Researcher: A tyrosine on one of the target's strands lies beside two phenylalanines, forming an aromatic patch. The target is a Cyanophage baseplate Pam3 plug gp18 domain-containing protein from Leptotrichiaceae, and the binder is a nanobody.

The target sequence, possibly a single domain, is MRINLDKSLIPLKFTLRVLDENFQLHFKEHKMLINDDELNPIFKSRLYLDIYNEDNKLILKNEKLVYGVPVGLYLSRDKNNNTSTDFPNAYIFPFSNDGIEKEVNFDNLNNTVFIEFIERE

The starting nanobody, numbered sequentially rather than by an antibody scheme, is QVQLVESGGGLVQSGDSLRLSCTASGRTSSIILTGWYRQAPGKRRELVADILVKGPTSYADSVKGRFTISRDNTKDTVYLQMNSLKPEDTAVYYCNARLAGSSIAYWGKGTQVTVSS

Modeller: That tyrosine is the target's Y91, and the phenylalanines are F93 and F95. The binder's CDR1 and CDR2 cover them, while CDR3 reaches the target's M1, E116 and I118. Every structure and binding effect here is computed, and none is measured.

Researcher: True or false: D50L, in CDR2, is predicted to outperform the starting design, our parent.

Modeller: False, it would underperform badly. The binder's D50 packs against and hydrogen-bonds to the target's Y91, and forms a salt bridge with its R120. Leucine can make neither polar bond, which may explain why no reliable pose emerges.

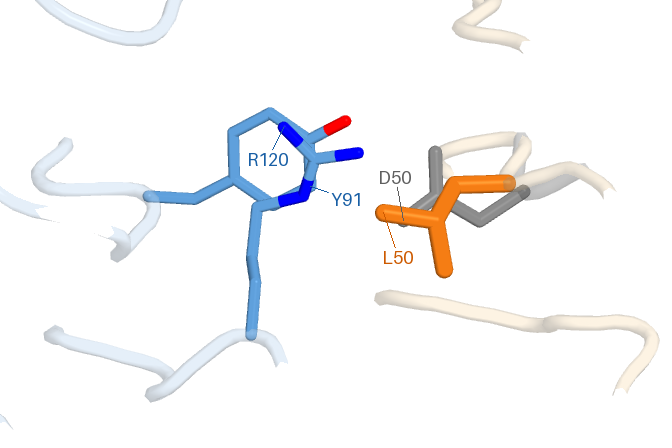
D50L laid onto the parent's pose near Y91 and R120, with the old side chain gray, the new one orange and target residues blue. Dashes in these pictures mark polar contacts in a single prediction; the text counts only contacts that most of the models share.

Researcher: Does G101I, in CDR3, damage the modelled interface?

Modeller: Yes, binding likely suffers. The glycine's backbone hydrogen-bonds to the target's E116, whereas the variant has no convincing placement. A branched side chain may restrict the backbone shape that this bond needs.

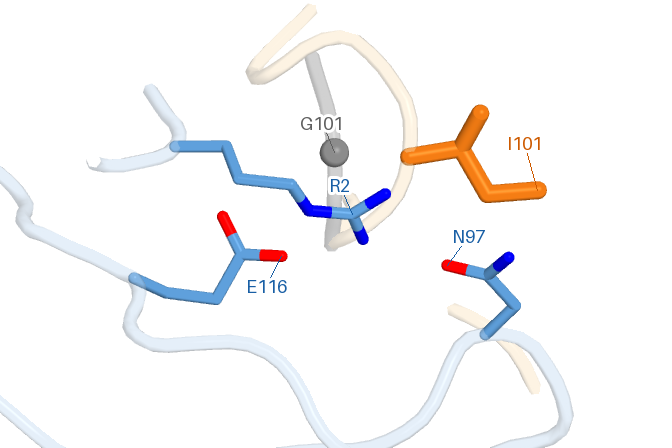
G101I with the target's R2, N97 and E116.

Researcher: Is D50Y with G101Q a predicted improvement?

Modeller: No, a step backward. The mutations replace the binder's partners for the target's Y91, R120 and E116 with larger residues, and the pose becomes uncertain. Either could be responsible.

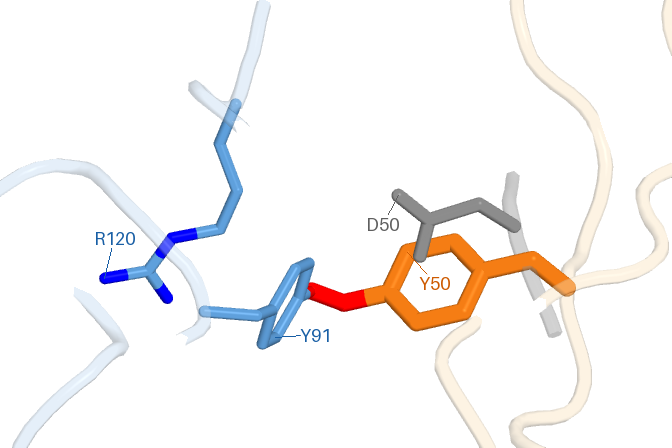
D50Y with the target's Y91 and R120.

Researcher: True or false: I32N, in CDR1, should outperform the parent.

Modeller: False, the two are predicted to tie. Isoleucine touches the target's F93, F95, E116 and I118, while asparagine keeps only the phenylalanines. The binder's S30 gains a hydrogen bond to the target's N97 backbone, perhaps compensating.

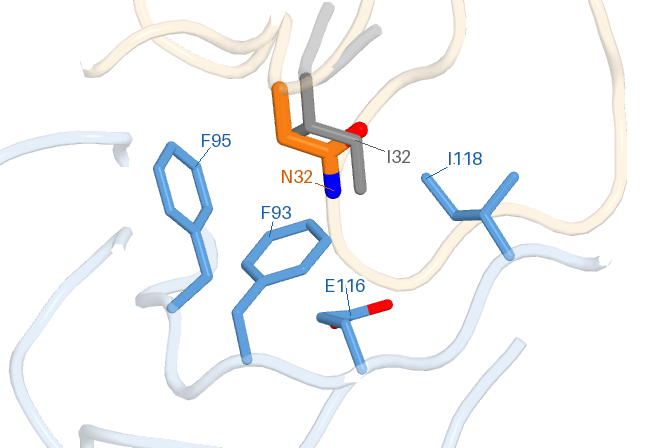
I32N with the target's F93, F95, E116 and I118.

Researcher: Do S30N in CDR1 and L52F in CDR2 harm predicted binding?

Modeller: No, it likely holds. N30 hydrogen-bonds to the backbone of the target's N97, a residue serine only grazes. F52 rests on the target's P70, Y91 and F93, as leucine does. The binder's D50 and S58 lose their bonds to R120, so gains and losses may cancel.

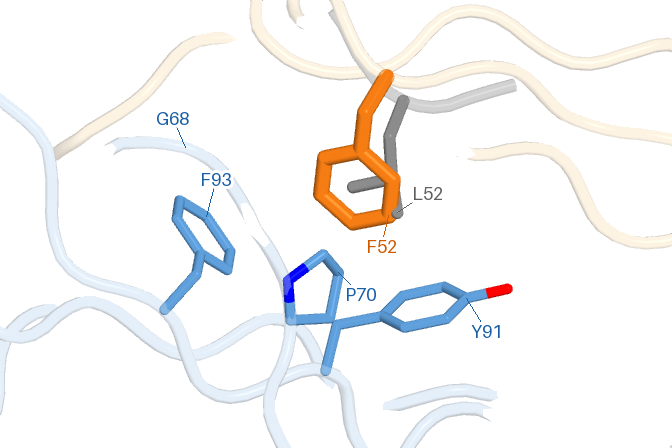
L52F with the target's G68, P70, Y91 and F93.

Researcher: Does S30E with G101P improve on the parent?

Modeller: No, the prediction is worse, with no dependable pose. S30 has little contact to lose, while proline lacks the backbone NH that could donate a bond to the target's E116. That makes G101P suspect, though this trial cannot separate the two.

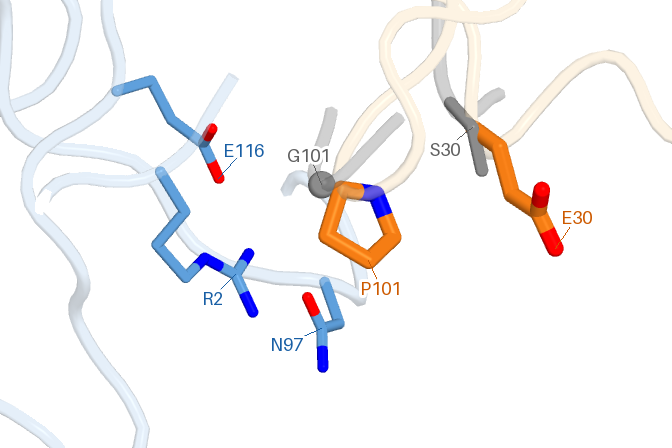
G101P and S30E with the target's R2, N97 and E116.

Researcher: True or false: G101V is expected to beat the parent.

Modeller: False, it would fall behind. Valine is smaller than isoleucine, yet it too leaves the pose unsettled. The loop seems to need glycine's compactness or flexibility beside the target's E116.

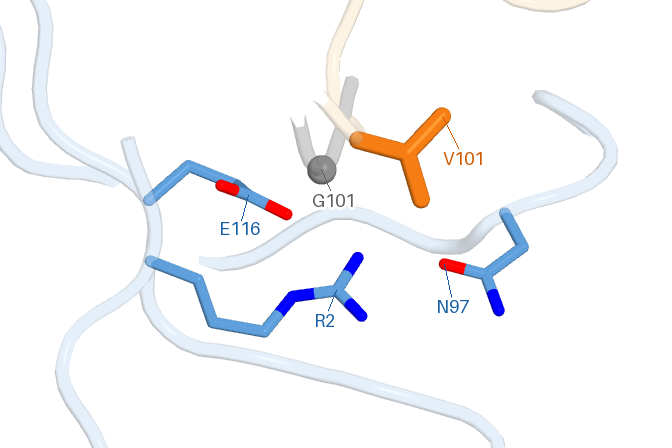
G101V with the target's R2, N97 and E116.

Researcher: Does I32R damage the interface?

Modeller: No, binding likely holds. Arginine keeps contact with the target's F95, E116 and I118 and adds a salt bridge to E116. However, it leaves F93 and nears the target's positive R2, and the binder's G101 loses its backbone bond. These effects plausibly balance.

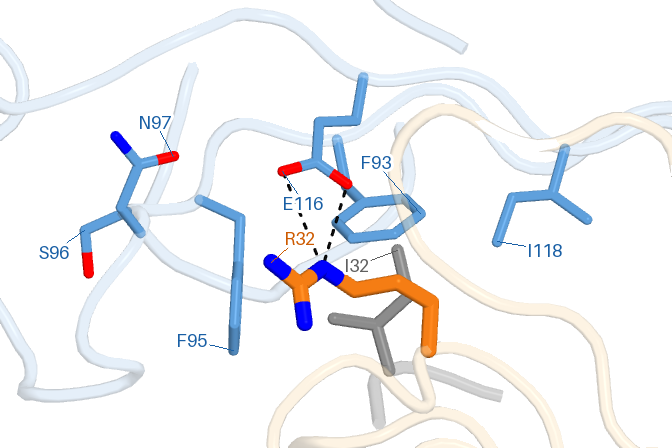
I32R with the target's F93, F95, S96, N97, E116 and I118.

Researcher: Is P56Y, in CDR2, predicted to be an improvement?

Modeller: Yes, a large one, and it becomes the parent. Proline touches only the target's L73, whereas tyrosine spreads across V69, P70 and L73. Covering this hydrophobic patch may help, as may freeing the backbone from proline's ring.

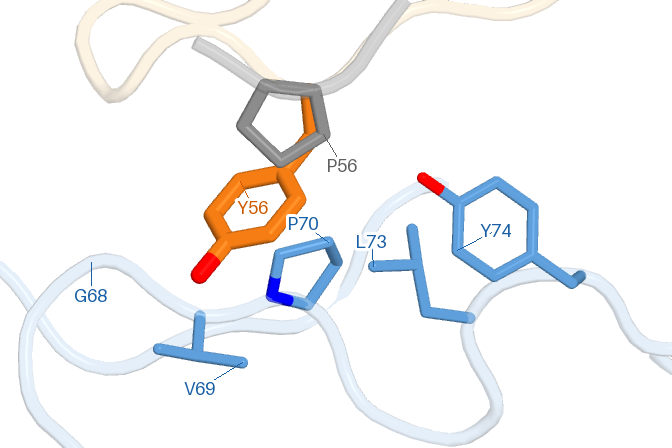
P56Y with the target's G68, V69, P70, L73 and Y74.

Researcher: True or false: Y56I would outperform this new parent.

Modeller: False, they tie in the prediction, and tyrosine stays. Isoleucine touches only the target's L73, just as proline does. The extra contacts therefore cannot fully explain tyrosine's gain, and replacing proline with a sizeable hydrophobic residue may matter more.

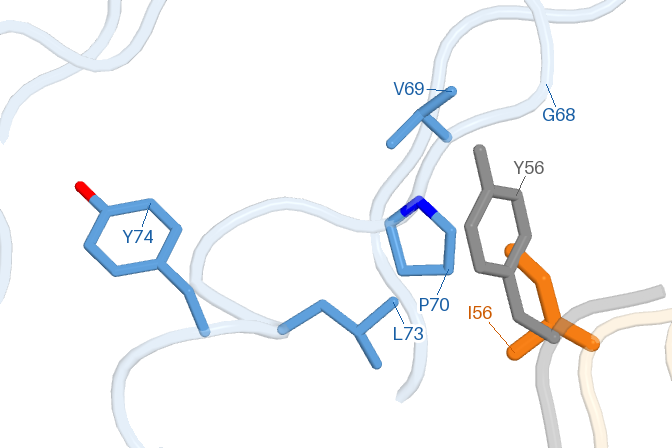
Y56I with the target's G68, V69, P70, L73 and Y74.

Researcher: Does V53P, in CDR2, hurt the interface?

Modeller: No, binding is expected to hold, and the parent stands. Both small nonpolar residues sit against the target's F95. The binder's S30 and S58 gain hydrogen bonds to the target's N97 backbone and Y91, respectively, with no clear benefit.

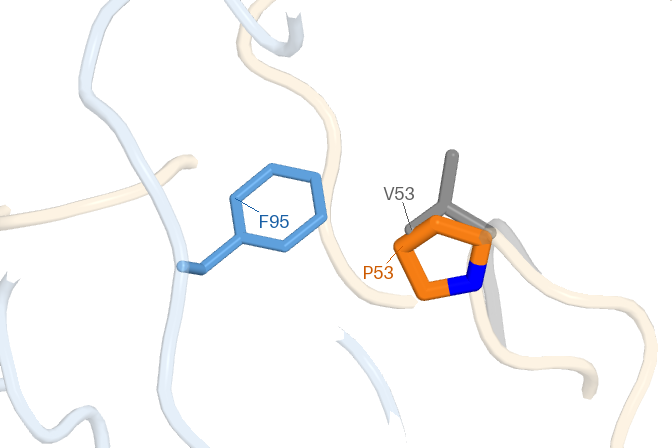
V53P with the target's F95.

Researcher: Is S58Y, also in CDR2, an improvement?

Modeller: No, it is predicted to be roughly equal, so it is not kept. Serine hydrogen-bonds to the target's R120. Tyrosine instead lies against R120 and T83, hydrogen-bonds to T83, and makes a backbone bond to Y91. The binder's D50 loses its salt bridge, possibly offsetting this.

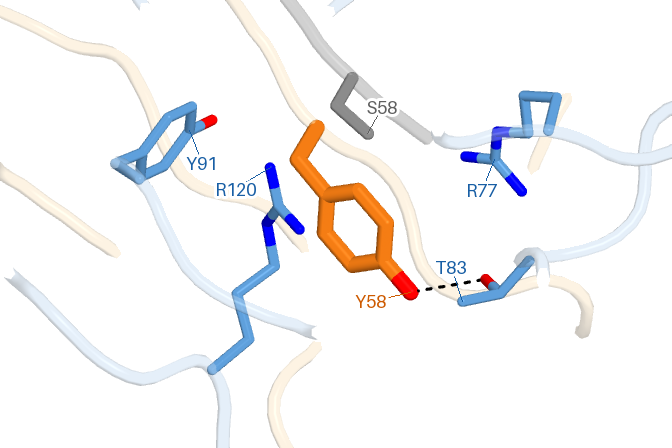
S58Y with the target's R77, T83, Y91 and R120.

Researcher: True or false: L33I in CDR1 with V53F should outperform the parent.

Modeller: False, it is predicted to underperform. I33 keeps leucine's contacts with the target's Y91 and I118, and F53 extends beyond F95 to Y67 and G68. These contacts do not explain the decline, and neither mutation can be singled out.

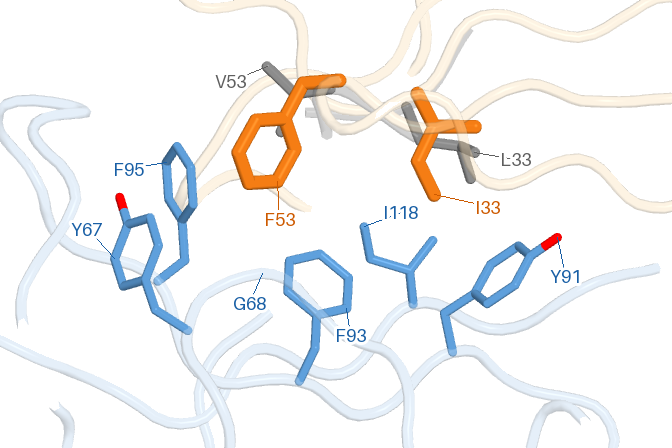
L33I and V53F with the target's Y67, G68, Y91, F93, F95 and I118.

Researcher: Does S58F with G101K damage the interface?

Modeller: Yes, binding likely suffers. F58 touches the target's R120 without serine's hydrogen bond, and D50 loses its salt bridge. K101 gives up glycine's bond to E116 and puts a positive charge against the target's R2. Repulsion may contribute, though uncharged replacements for this glycine also fare worse.

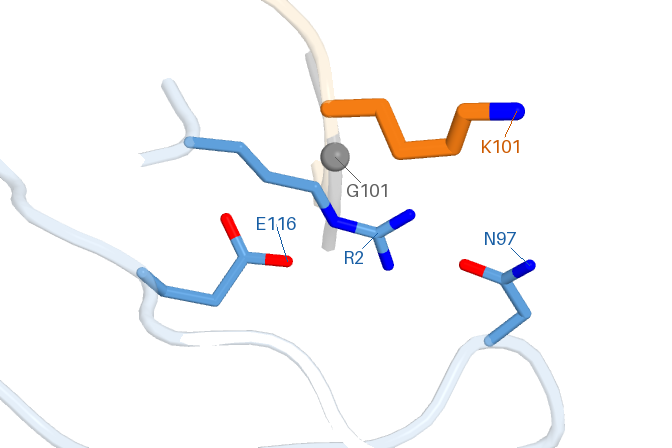
G101K with the target's R2, N97 and E116.

Researcher: Is R98K with S103N, both in CDR3, a predicted improvement?

Modeller: No, a step backward. Lysine meets the target's I118 as arginine does, and asparagine settles against its M1, which serine hardly reaches. The contacts offer no clear reason for the loss.

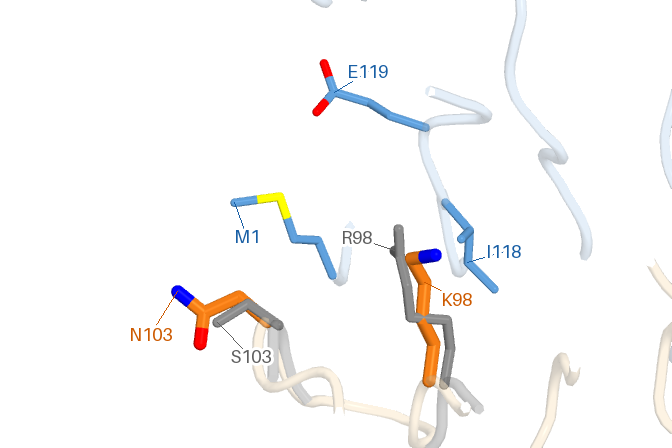
R98K and S103N with the target's M1, I118 and E119.

Researcher: True or false: I32M is expected to outperform the parent.

Modeller: True, it would, and it becomes the parent. Methionine touches the same target residues, F93, F95, E116 and I118, but its flexible, unbranched chain may fit them better. The binder's A100 also reaches F95, S30 bonds to the N97 backbone, and the T57 backbone bonds to the target's R77.

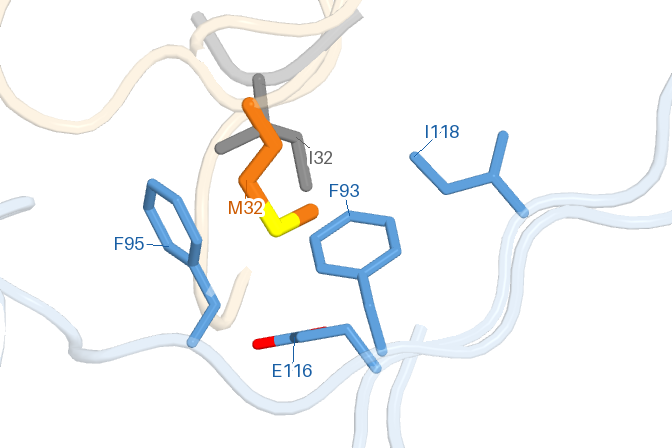
I32M with the target's F93, F95, E116 and I118.

Researcher: Does L33E with R98V damage the modelled interface?

Modeller: Yes, binding likely suffers severely, and no credible pose remains. In the parent both residues lean on the target's I118, and L33 also on Y91. Burying a charge there could be costly, and valine may be too short, but their shares are unknown.

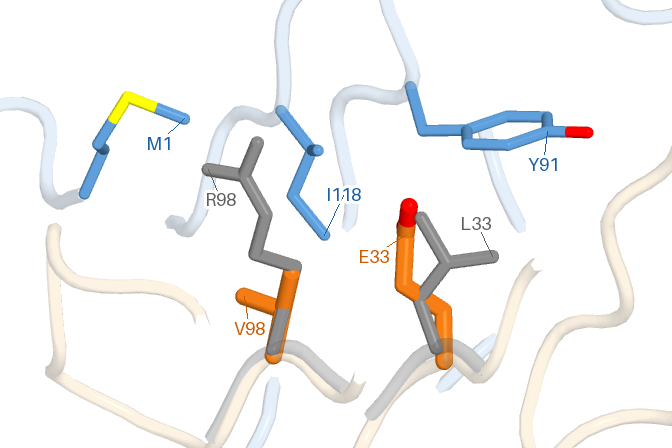
L33E and R98V laid onto the parent's pose, with the target's M1, Y91 and I118.

Researcher: Is M32Q with Y56F an improvement?

Modeller: No, a predicted step backward. Glutamine keeps methionine's partners, and F56 covers the target's V69, P70 and L73, where this parent's tyrosine touches only L73. A polar amide may suit F93 and F95 less than methionine does, or the lost hydroxyl may matter.

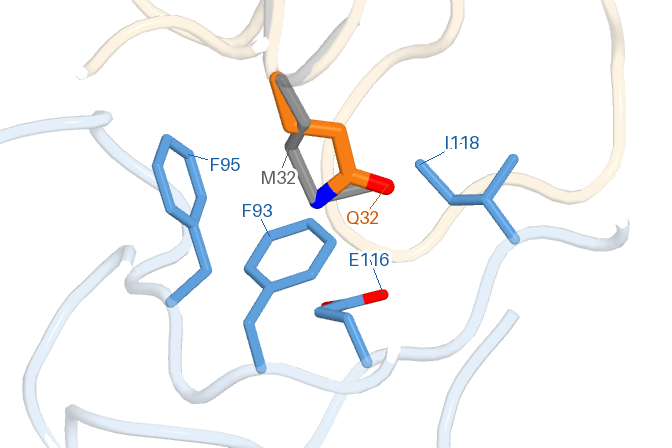
M32Q with the target's F93, F95, E116 and I118.

Researcher: True or false: V53P with S58Y would outperform the parent.

Modeller: True, the prediction improves, and both are kept. P53 adds the target's G68 and F93 to valine's contact with F95. Y58 trades serine's hydrogen bonds to Y91 and R120 for packing against both and R77, plus a hydrogen bond to T83. The binder's D50 loses its salt bridge, but framework D61 gains one with R77. Each mutation alone ties an earlier parent, so the gain may depend on their pairing or on M32.

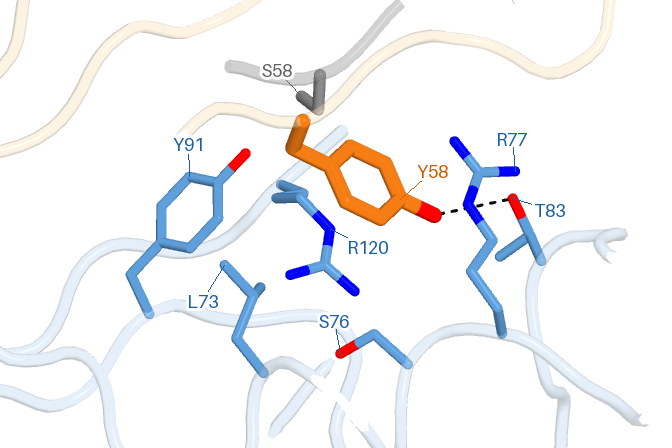
S58Y with the target's L73, S76, R77, T83, Y91 and R120.

Researcher: Which design is best overall?

Modeller: That one, carrying I32M, V53P, P56Y and S58Y. Its predicted binding is far better than the starting design's, and its interface is modelled with confidence.

Its sequence is QVQLVESGGGLVQSGDSLRLSCTASGRTSSIMLTGWYRQAPGKRRELVADILPKGYTYYADSVKGRFTISRDNTKDTVYLQMNSLKPEDTAVYYCNARLAGSSIAYWGKGTQVTVSS

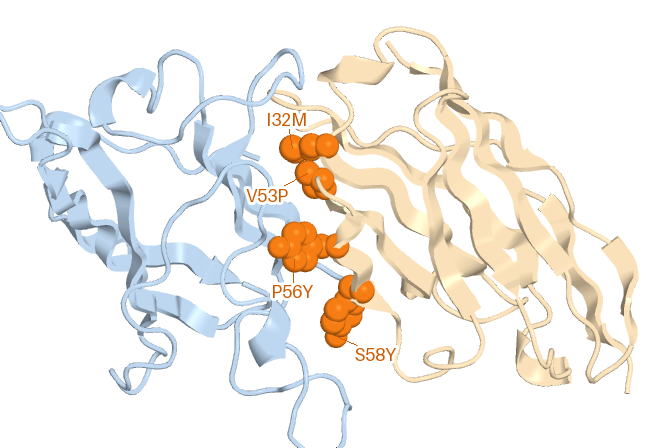
The final complex, with the target pale blue, the binder pale orange and side chains that differ from the start as orange spheres.

Researcher: What does this target want from a binder?

Modeller: The predictions favor hydrophobic cover over the target's Y91, F93, F95 and I118, supplied by the binder's M32, L33, L52 and P53, with R98 lying against I118. They favor tyrosine or isoleucine over proline at binder position 56, facing the target's L73, and Y58, in combination with P53, reaching its R77, T83 and R120.

They also favor keeping the binder's D50, whose hydrogen bond to Y91 persists even when its salt bridge goes, and G101, whose backbone meets E116. They disfavor leucine at 50, a larger residue at 101, and a charge at 33 paired with a short side chain at 98. Extra contacts alone are no guarantee of better predicted binding.